# Mutating a nanobody against a Corynebacterium N-acetyltransferase

The target is an N-acetyltransferase from Corynebacterium: MTLVDKKNNDVSVSRNEAESRYEITYADAAKPAGFAEYLINDNDRIFYHTEIDDQFGGRGLASILVGEALKDTFPSGQVVVGLCPFVKGHVEKKGYDGAYRDGTKDDMAFIREMKR

The starting nanobody, numbered sequentially along the chain: EVQLVESGGGLVQPGGSLRLSCAASGRIFESYVLGWFRQAPGKGRELVASIMWSSDISYYPDSVEGRFTISRDNAKRMVYLQMNSLRAEDTAVYYCAAAKGVDEIDRAEYWGQGTQVTVSS

Predicted structure:
């Protein structure tokens, strides 16, 4: 299935395990247009930061990126933790068939400690 | 692109209360985290509270938990620090800071000029 932005340009989503993030990239582009970062704590996949390059705003990229990240996460059986507002908003609006919970102050503390 | 201005500092007796305000201008995205740091003379800056711009999820170190409360008003573009049960060791310059994500608050890019809080008999 071909992924397209709101202007019908081709994009792809990939998981960069070395950087612990999902990336969305336009066809033939050398750099991603955006990313969704995560960390794993036990069985929790904590999505803590989603960013789309400003030059590509308004094209629906965050929705595509998060949607594909959740599809990729589903087979792992991990709990998706929506600390990031884009992931939380996506789940609230579009749903998610896997395990999900909102982020908490404990998740915020965990991310801070791991990235300090 | 983000500018922060603190206010509300002053002299207060031990056991007293004070409310700090931080006015934010410029582009603040939903993923941003705002926080309060303090720096006593001869010491490094330490985080005393942080809050997500998009929600009420907040963090406090043990030294102030239960005494300090961070809050936000996105419509007014304000972040507040309510400080109760103040002690002499809370004396410091307090700074408002902002970072693009939870993971970056300890290396925040945007800082205010600071407001002095003095707790003294």
């Amino acid at each position: 299935m071909t992924l397209v932005d709101k202007k019908n340009n081709d994009v792809s989503v990939s998981r960069n395990e070395a950087e612990s993030r999902y990336e969305i990239t336009y066809a033939d582009a050398a750099k991603p247009a955006g990313f969704a970062e995560y960390l794993i704590n036990d069985n929790d996949r904590i999505f803590y930061h989603t960013e789309i390059d400003d030059q590509f705003g308004g094209r629906g990229l965050a929705s595509i990126l998060v949607g594909e990240a959740l599809k990729d996460t589903f087979p792992s059986g991990q709990v998706v933790v929506g600390l990031c507002p884009f992931v939380k908003g996506h789940v609230e609006k579009k749903g998610y068939d896997g395990a999900y919970r909102d982020g908490t102050k404990d998740d915020m503390a965990f991310i801070r400690e791991m990235k300090r | 692109e983000v500018q922060l201005v603190e206010s509300g500092g002053g002299l207060v007796q031990p056991g007293g209360s004070l409310r700090l305000s931080c006015a934010a201008s410029g582009r603040i995205f939903e993923s941003y985290v705002l926080g309060w740091f303090r720096q006593a003379p001869g010491k490094g800056r330490e985080l005393v509270a942080s809050i997500m711009w998009s929600s009420d999820i907040s963090y406090y170190p043990d030294s102030v938990e239960g005494r300090f409360t961070i809050s936000r008003d996105n419509a007014k573009r304000m972040v507040y620090l309510q400080m109760n049960s103040l002690r002499a060791e809370d004396t410091a310059v307090y700074y408002c800071a902002a970072a693009k994500g939870v993971d970056e608050i300890d290396r925040a890019e945007y800082w205010g000029q600071g407001t002095q809080v003095t707790v003294s008999s």

All structures and binding effects here are predictions; none come from measurements.

1. Judged against the starting design, I51Y confers diminished predicted binding. Ile51, in the binder's CDR2, only grazes the target's Met108, and tyrosine makes no steady contact. Elsewhere, the binder's Lys100 gains a salt bridge to the target's Glu51, but its Tyr59 and Ile105 lose contacts with the target's Arg112. The bulky ring may disturb its neighbours.

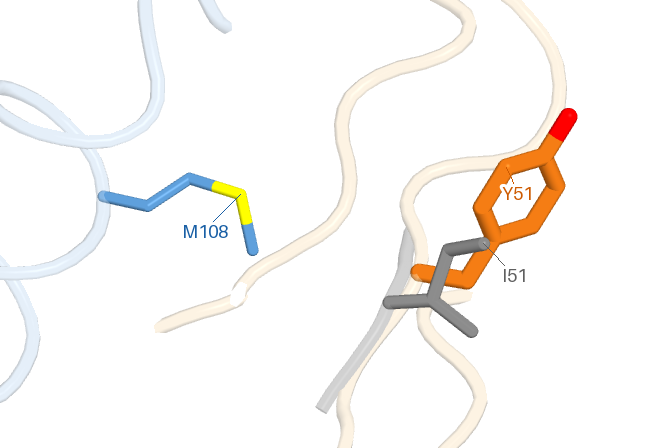
I51Y near the target's Met108, with the old side chain in gray, the new one in orange and target residues in blue. In every panel, a dashed line is a polar contact in that particular model; the text counts only contacts that most of the models share.

2. If I had to sum up the prediction for D106L, it'd be much worse. Asp106, in CDR3, lies against the target's Arg112 and Arg116 and forms a salt bridge with Arg112. With leucine, the complex cannot be modelled confidently. These two arginines probably need a negatively charged partner.

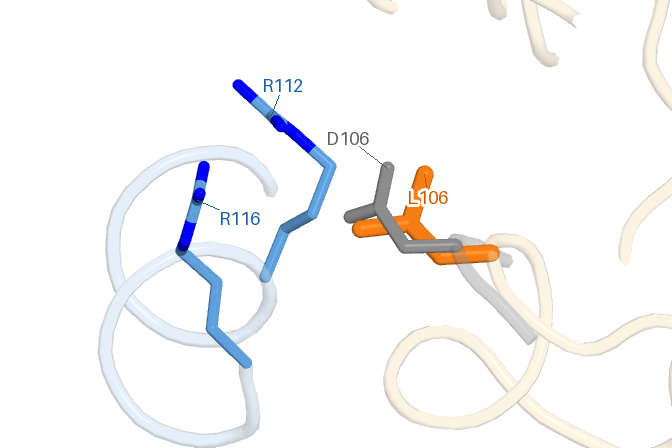
D106L with the target's Arg112 and Arg116.

3. For S31K, the computed result is a large loss relative to the parent. Ser31, in CDR1, brushes the target's His49 and Pro85, and the lysine variant has no reliable binding position. A long, positive side chain may be hard to accommodate here.

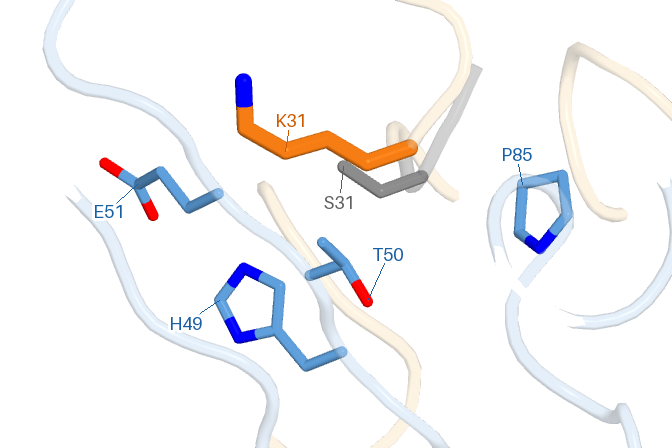
S31K with the target's His49, Thr50, Glu51 and Pro85.

4. Quick pass on S58W: it seems to hurt predicted binding. Ser58, in CDR2, has only glancing contact with the target's Lys105 and Met108. Tryptophan rests properly against Lys105, so the contacts don't explain the loss.

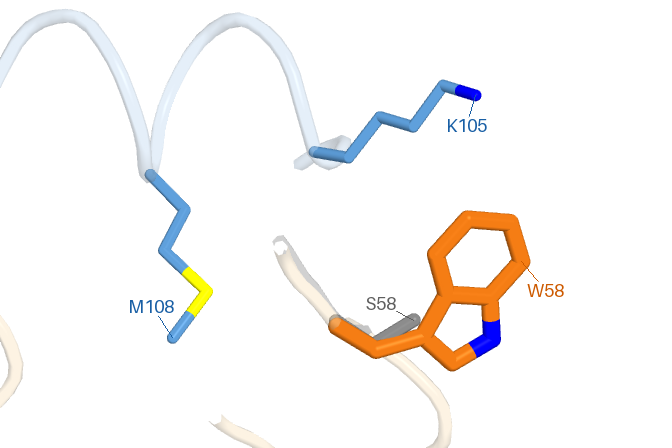
S58W with the target's Lys105 and Met108.

5. Judged against the parent, F29W+V33L sharply reduces predicted binding. In CDR1, Phe29 has no steady target contact and Val33 just reaches the target's Met108. The variant cannot be placed with confidence. Both mutations add bulk and could distort the loop, but neither can be singled out.

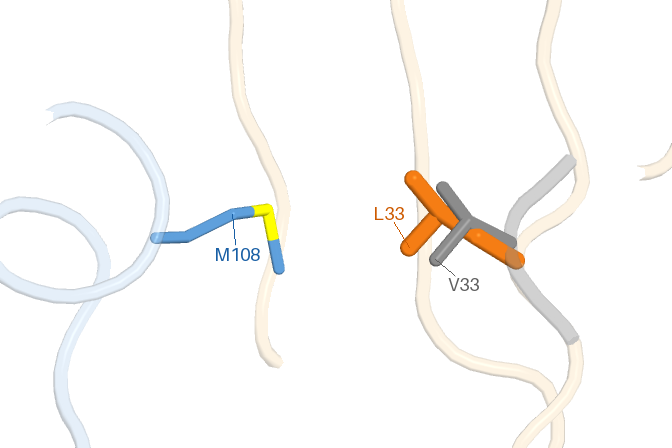
V33L with the target's Met108.

6. In a word, the prediction for S54Y is neutral. Serine and tyrosine at this CDR2 position both sit against the target's Pro85. The binder's Glu30 shifts from Pro85 to the target's Phe86, while its Ser31 gains contact with the target's His49 and a hydrogen bond to the Thr50 backbone. There seems to be room for a ring but no reward, so the parent keeps serine.

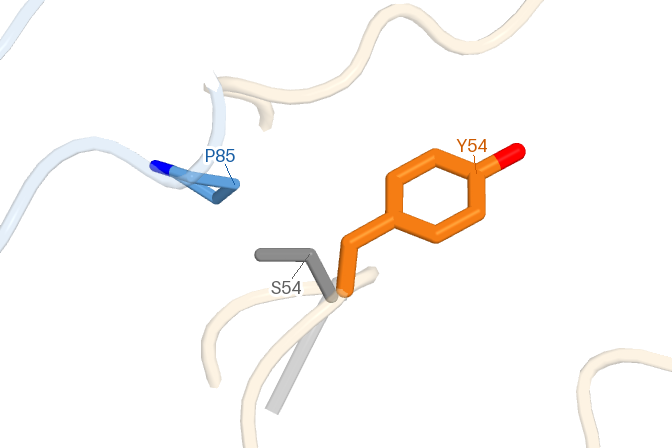
S54Y with the target's Pro85.

7. For I57Y+S58R, modelled binding falls far below the parent's. Ile57, in CDR2, lies across the target's Gly103, Thr104 and Met108, with the binder's Ser58 near the target's Lys105. No convincing complex emerges. Tyrosine might crowd this patch, or arginine might repel the lysine; the trial cannot separate the two.

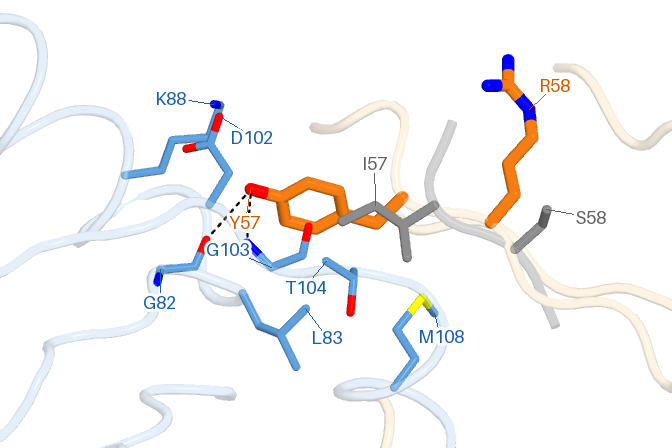
I57Y+S58R with target residues including Leu83, Gly103, Thr104 and Met108.

8. Quick pass on E30I: it seems to help predicted binding. This CDR1 residue touches the target's Pro85 both before and after, so the difference is probably chemical. Pro85 and neighbouring Phe86 offer a nonpolar surface, which should suit isoleucine better than a charged glutamate that prefers water. E30I joins the parent.

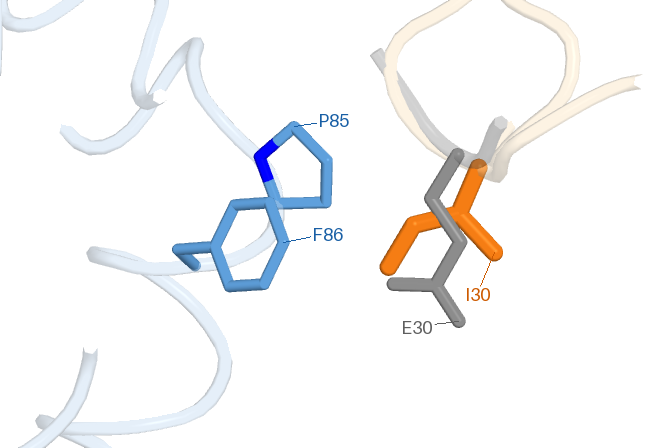
E30I with the target's Pro85 and Phe86.

9. Judged against this new parent, M52V weakens predicted binding. Met52, in CDR2, spans the target's hydrophobic Leu83 and Met108. Valine keeps Met108 but swaps Leu83 for Pro85, and despite some gains elsewhere, the binder's Ser54 and Ile105 lose their respective contacts with the target's Pro85 and Arg112. Methionine's flexible reach seems to fit better than a short, branched side chain.

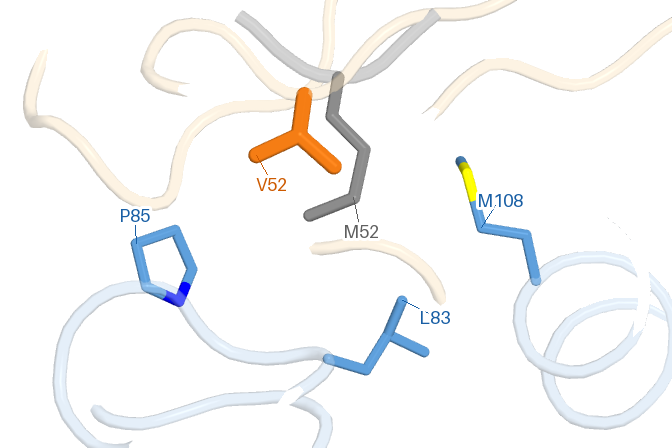
M52V with the target's Leu83, Pro85 and Met108.

10. My one-word summary of the prediction for I30S+M52L is worse. Ser30 still meets the target's Pro85, though with less nonpolar surface than isoleucine. Leu52 only skims the target's Leu83 and Met108, where methionine fits snugly. Either mutation could contribute, and the pair suggests that staying hydrophobic at binder position 52 may not be enough without the right shape.

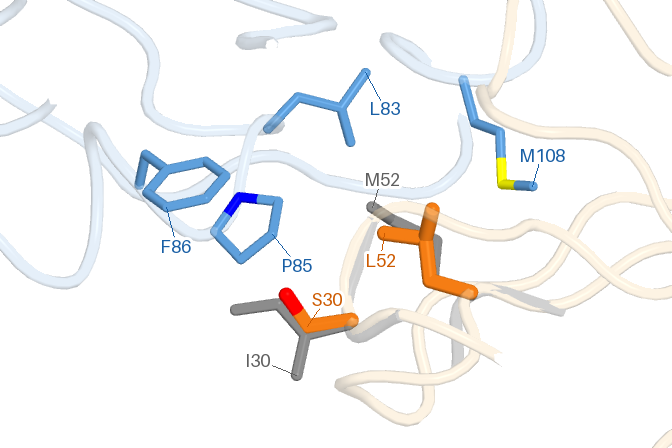
I30S+M52L with the target's Leu83, Pro85, Phe86 and Met108.

11. For Y59E+V102Y, the computed result is a steep drop from the parent. Tyr59, in CDR2, covers the target's Met108, Ala109 and Arg112 and hydrogen-bonds to the arginine. Val102, in CDR3, nestles among the target's Leu83, Met108 and Ile111. The variant has no dependable binding position, perhaps because it puts a charge on a partly nonpolar helix face, a large ring in a tight space, or both.

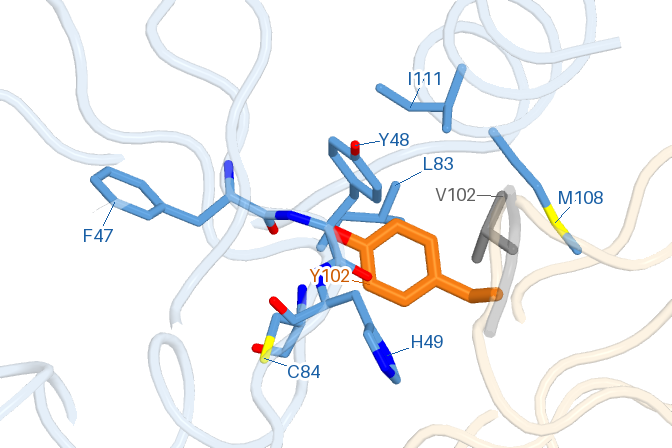
V102Y laid onto the earlier design's pose, with target residues including Tyr48, Leu83, Met108 and Ile111.

12. Quick pass on I51L+I105M: it seems to hurt predicted binding badly. Leu51, like isoleucine, hardly reaches the target's Met108. In CDR3, Ile105 leans on the target's Arg112, whereas methionine makes no steady contact, and the binder's Tyr59 also stops packing there. Weaker support for that arginine is a plausible cause, though an effect from position 51 cannot be excluded.

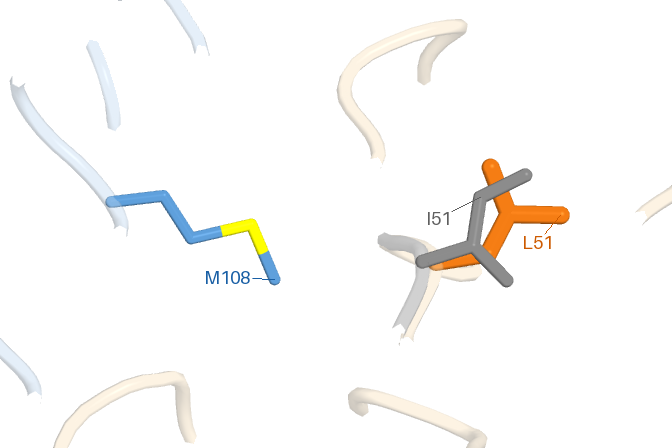
I51L with the target's Met108.

13. Judged against the parent, Y59V+V102P confers improved predicted binding. Val59 gives up tyrosine's contacts with the target's Arg112, hydrogen bond included, but keeps Met108 and Ala109 and adds Lys105. Pro102 keeps the target's Ile111 and trades Leu83 and Met108 for Tyr48. The binder's Val33 now settles against the target's Met108, and its Ile57 against Lys105. These are the same positions as in trial 11, so compact, nonpolar residues may let the surfaces fit more closely. Both mutations are carried forward and share the credit.

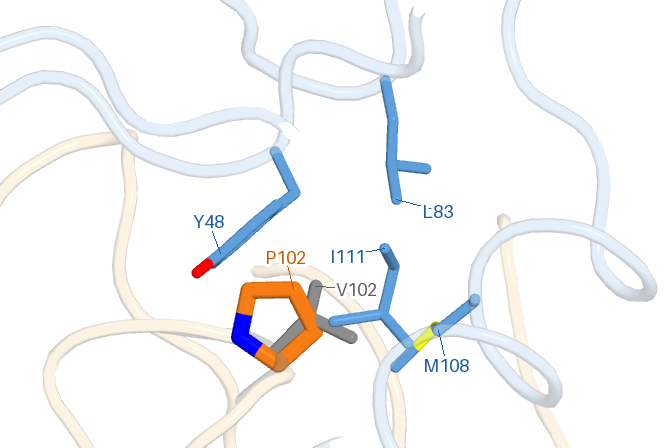
V102P with the target's Tyr48, Leu83, Met108 and Ile111.

14. If I had to sum up the prediction for F29P in a word, it'd be better. In this parent, Phe29 grazes the target's Asp54, and proline makes no steady contact at all. Direct contacts don't explain the gain, although proline might hold CDR1 in a useful shape. F29P joins the parent.

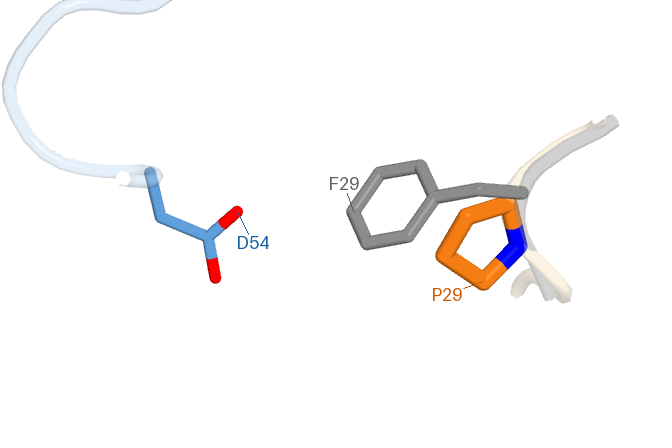
F29P with the target's Asp54.

15. For I105Q+D106N, modelled binding shows a large loss relative to the parent. Gln105 replaces packing against the target's Arg112 with a hydrogen bond. Asp106 had salt bridges to both Arg112 and Arg116, while asparagine instead hydrogen-bonds to the backbone of the target's Lys115. New salt bridges, from the binder's Glu104 and Arg107 to the target's Arg112 and Glu37 respectively, do not make up the difference. Losing the charge at 106 would fit trial 2, but both mutations may matter.

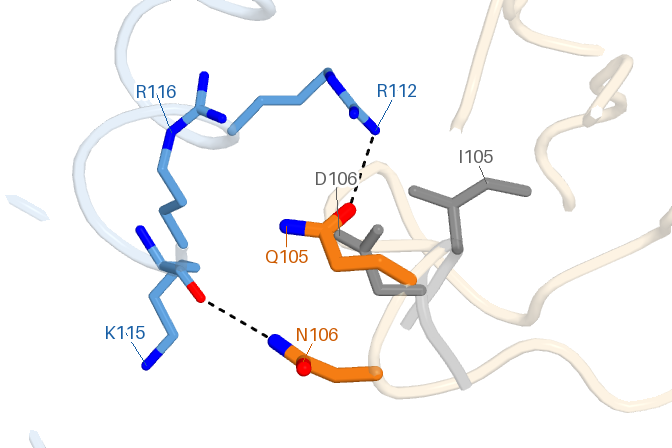
I105Q+D106N, with the old binder laid onto the new pose, beside the target's Arg112, Lys115 and Arg116.

16. Quick pass on S31R+I51V: it seems to hurt predicted binding severely. Ser31 lightly touches the target's His49, Thr50, Pro85 and Phe86, whereas arginine presses against His49. Val51 remains at the fringe of the target's Met108. The contacts say little about why, but the result echoes earlier losses at both binder positions.

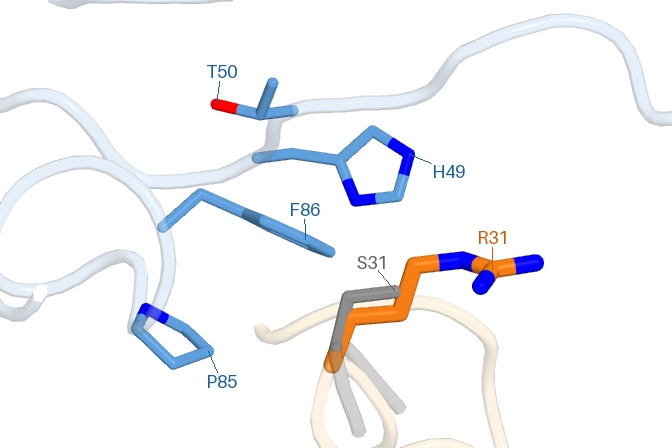
S31R with the target's His49, Thr50, Pro85 and Phe86.

17. Judged against the parent, M52W+D106Q greatly diminishes predicted binding. Met52 fits against the target's Leu83 and Met108, and Asp106 pairs with the target's Arg112 and Arg116. The variant yields no trustworthy complex. Tryptophan may be too bulky and glutamine cannot form salt bridges, so either could be responsible.

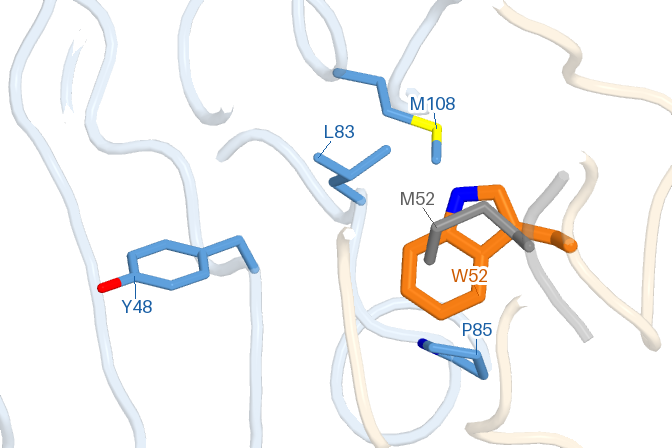
M52W with the target's Tyr48, Leu83, Pro85 and Met108.

The best design is the one from trial 14, carrying F29P+E30I+Y59V+V102P. Its interface is modelled with confidence, and it is predicted to bind far better than the starting nanobody.

Its sequence is: EVQLVESGGGLVQPGGSLRLSCAASGRIPISYVLGWFRQAPGKGRELVASIMWSSDISVYPDSVEGRFTISRDNAKRMVYLQMNSLRAEDTAVYYCAAAKGPDEIDRAEYWGQGTQVTVSS

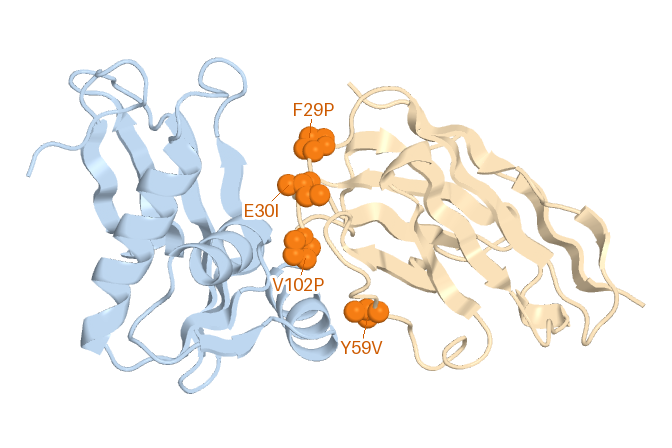
The final complex, with the target in pale blue, the binder in pale orange and side chains that differ from the start as orange spheres.

So what does this target want? The predictions favor close, nonpolar packing around its Leu83 and Met108, supplied by the binder's flexible Met52 together with Val33, Ile57 and Val59. They favor a hydrophobic residue at binder position 30 against the target's Pro85 and Phe86. Proline does well at 29, and at 102, alongside Val59, where it meets the target's Tyr48 and Ile111.

At the target's Arg112 and Arg116, the predictions favor a negative charge at binder position 106, with Ile105 beside it. The final model also has salt bridges from the binder's Glu65 and Lys100 to the target's Lys105 and Glu51 respectively, though no trial mutates them.

The predictions argue against neutralizing the binder's Asp106, putting long positive side chains at 31, or replacing Ile51, Met52 or Ile105, with the caveat that much of this evidence comes from paired mutations. They also give no reason to add large aromatic rings, which are neutral at 54 and accompany a loss everywhere else they are tried.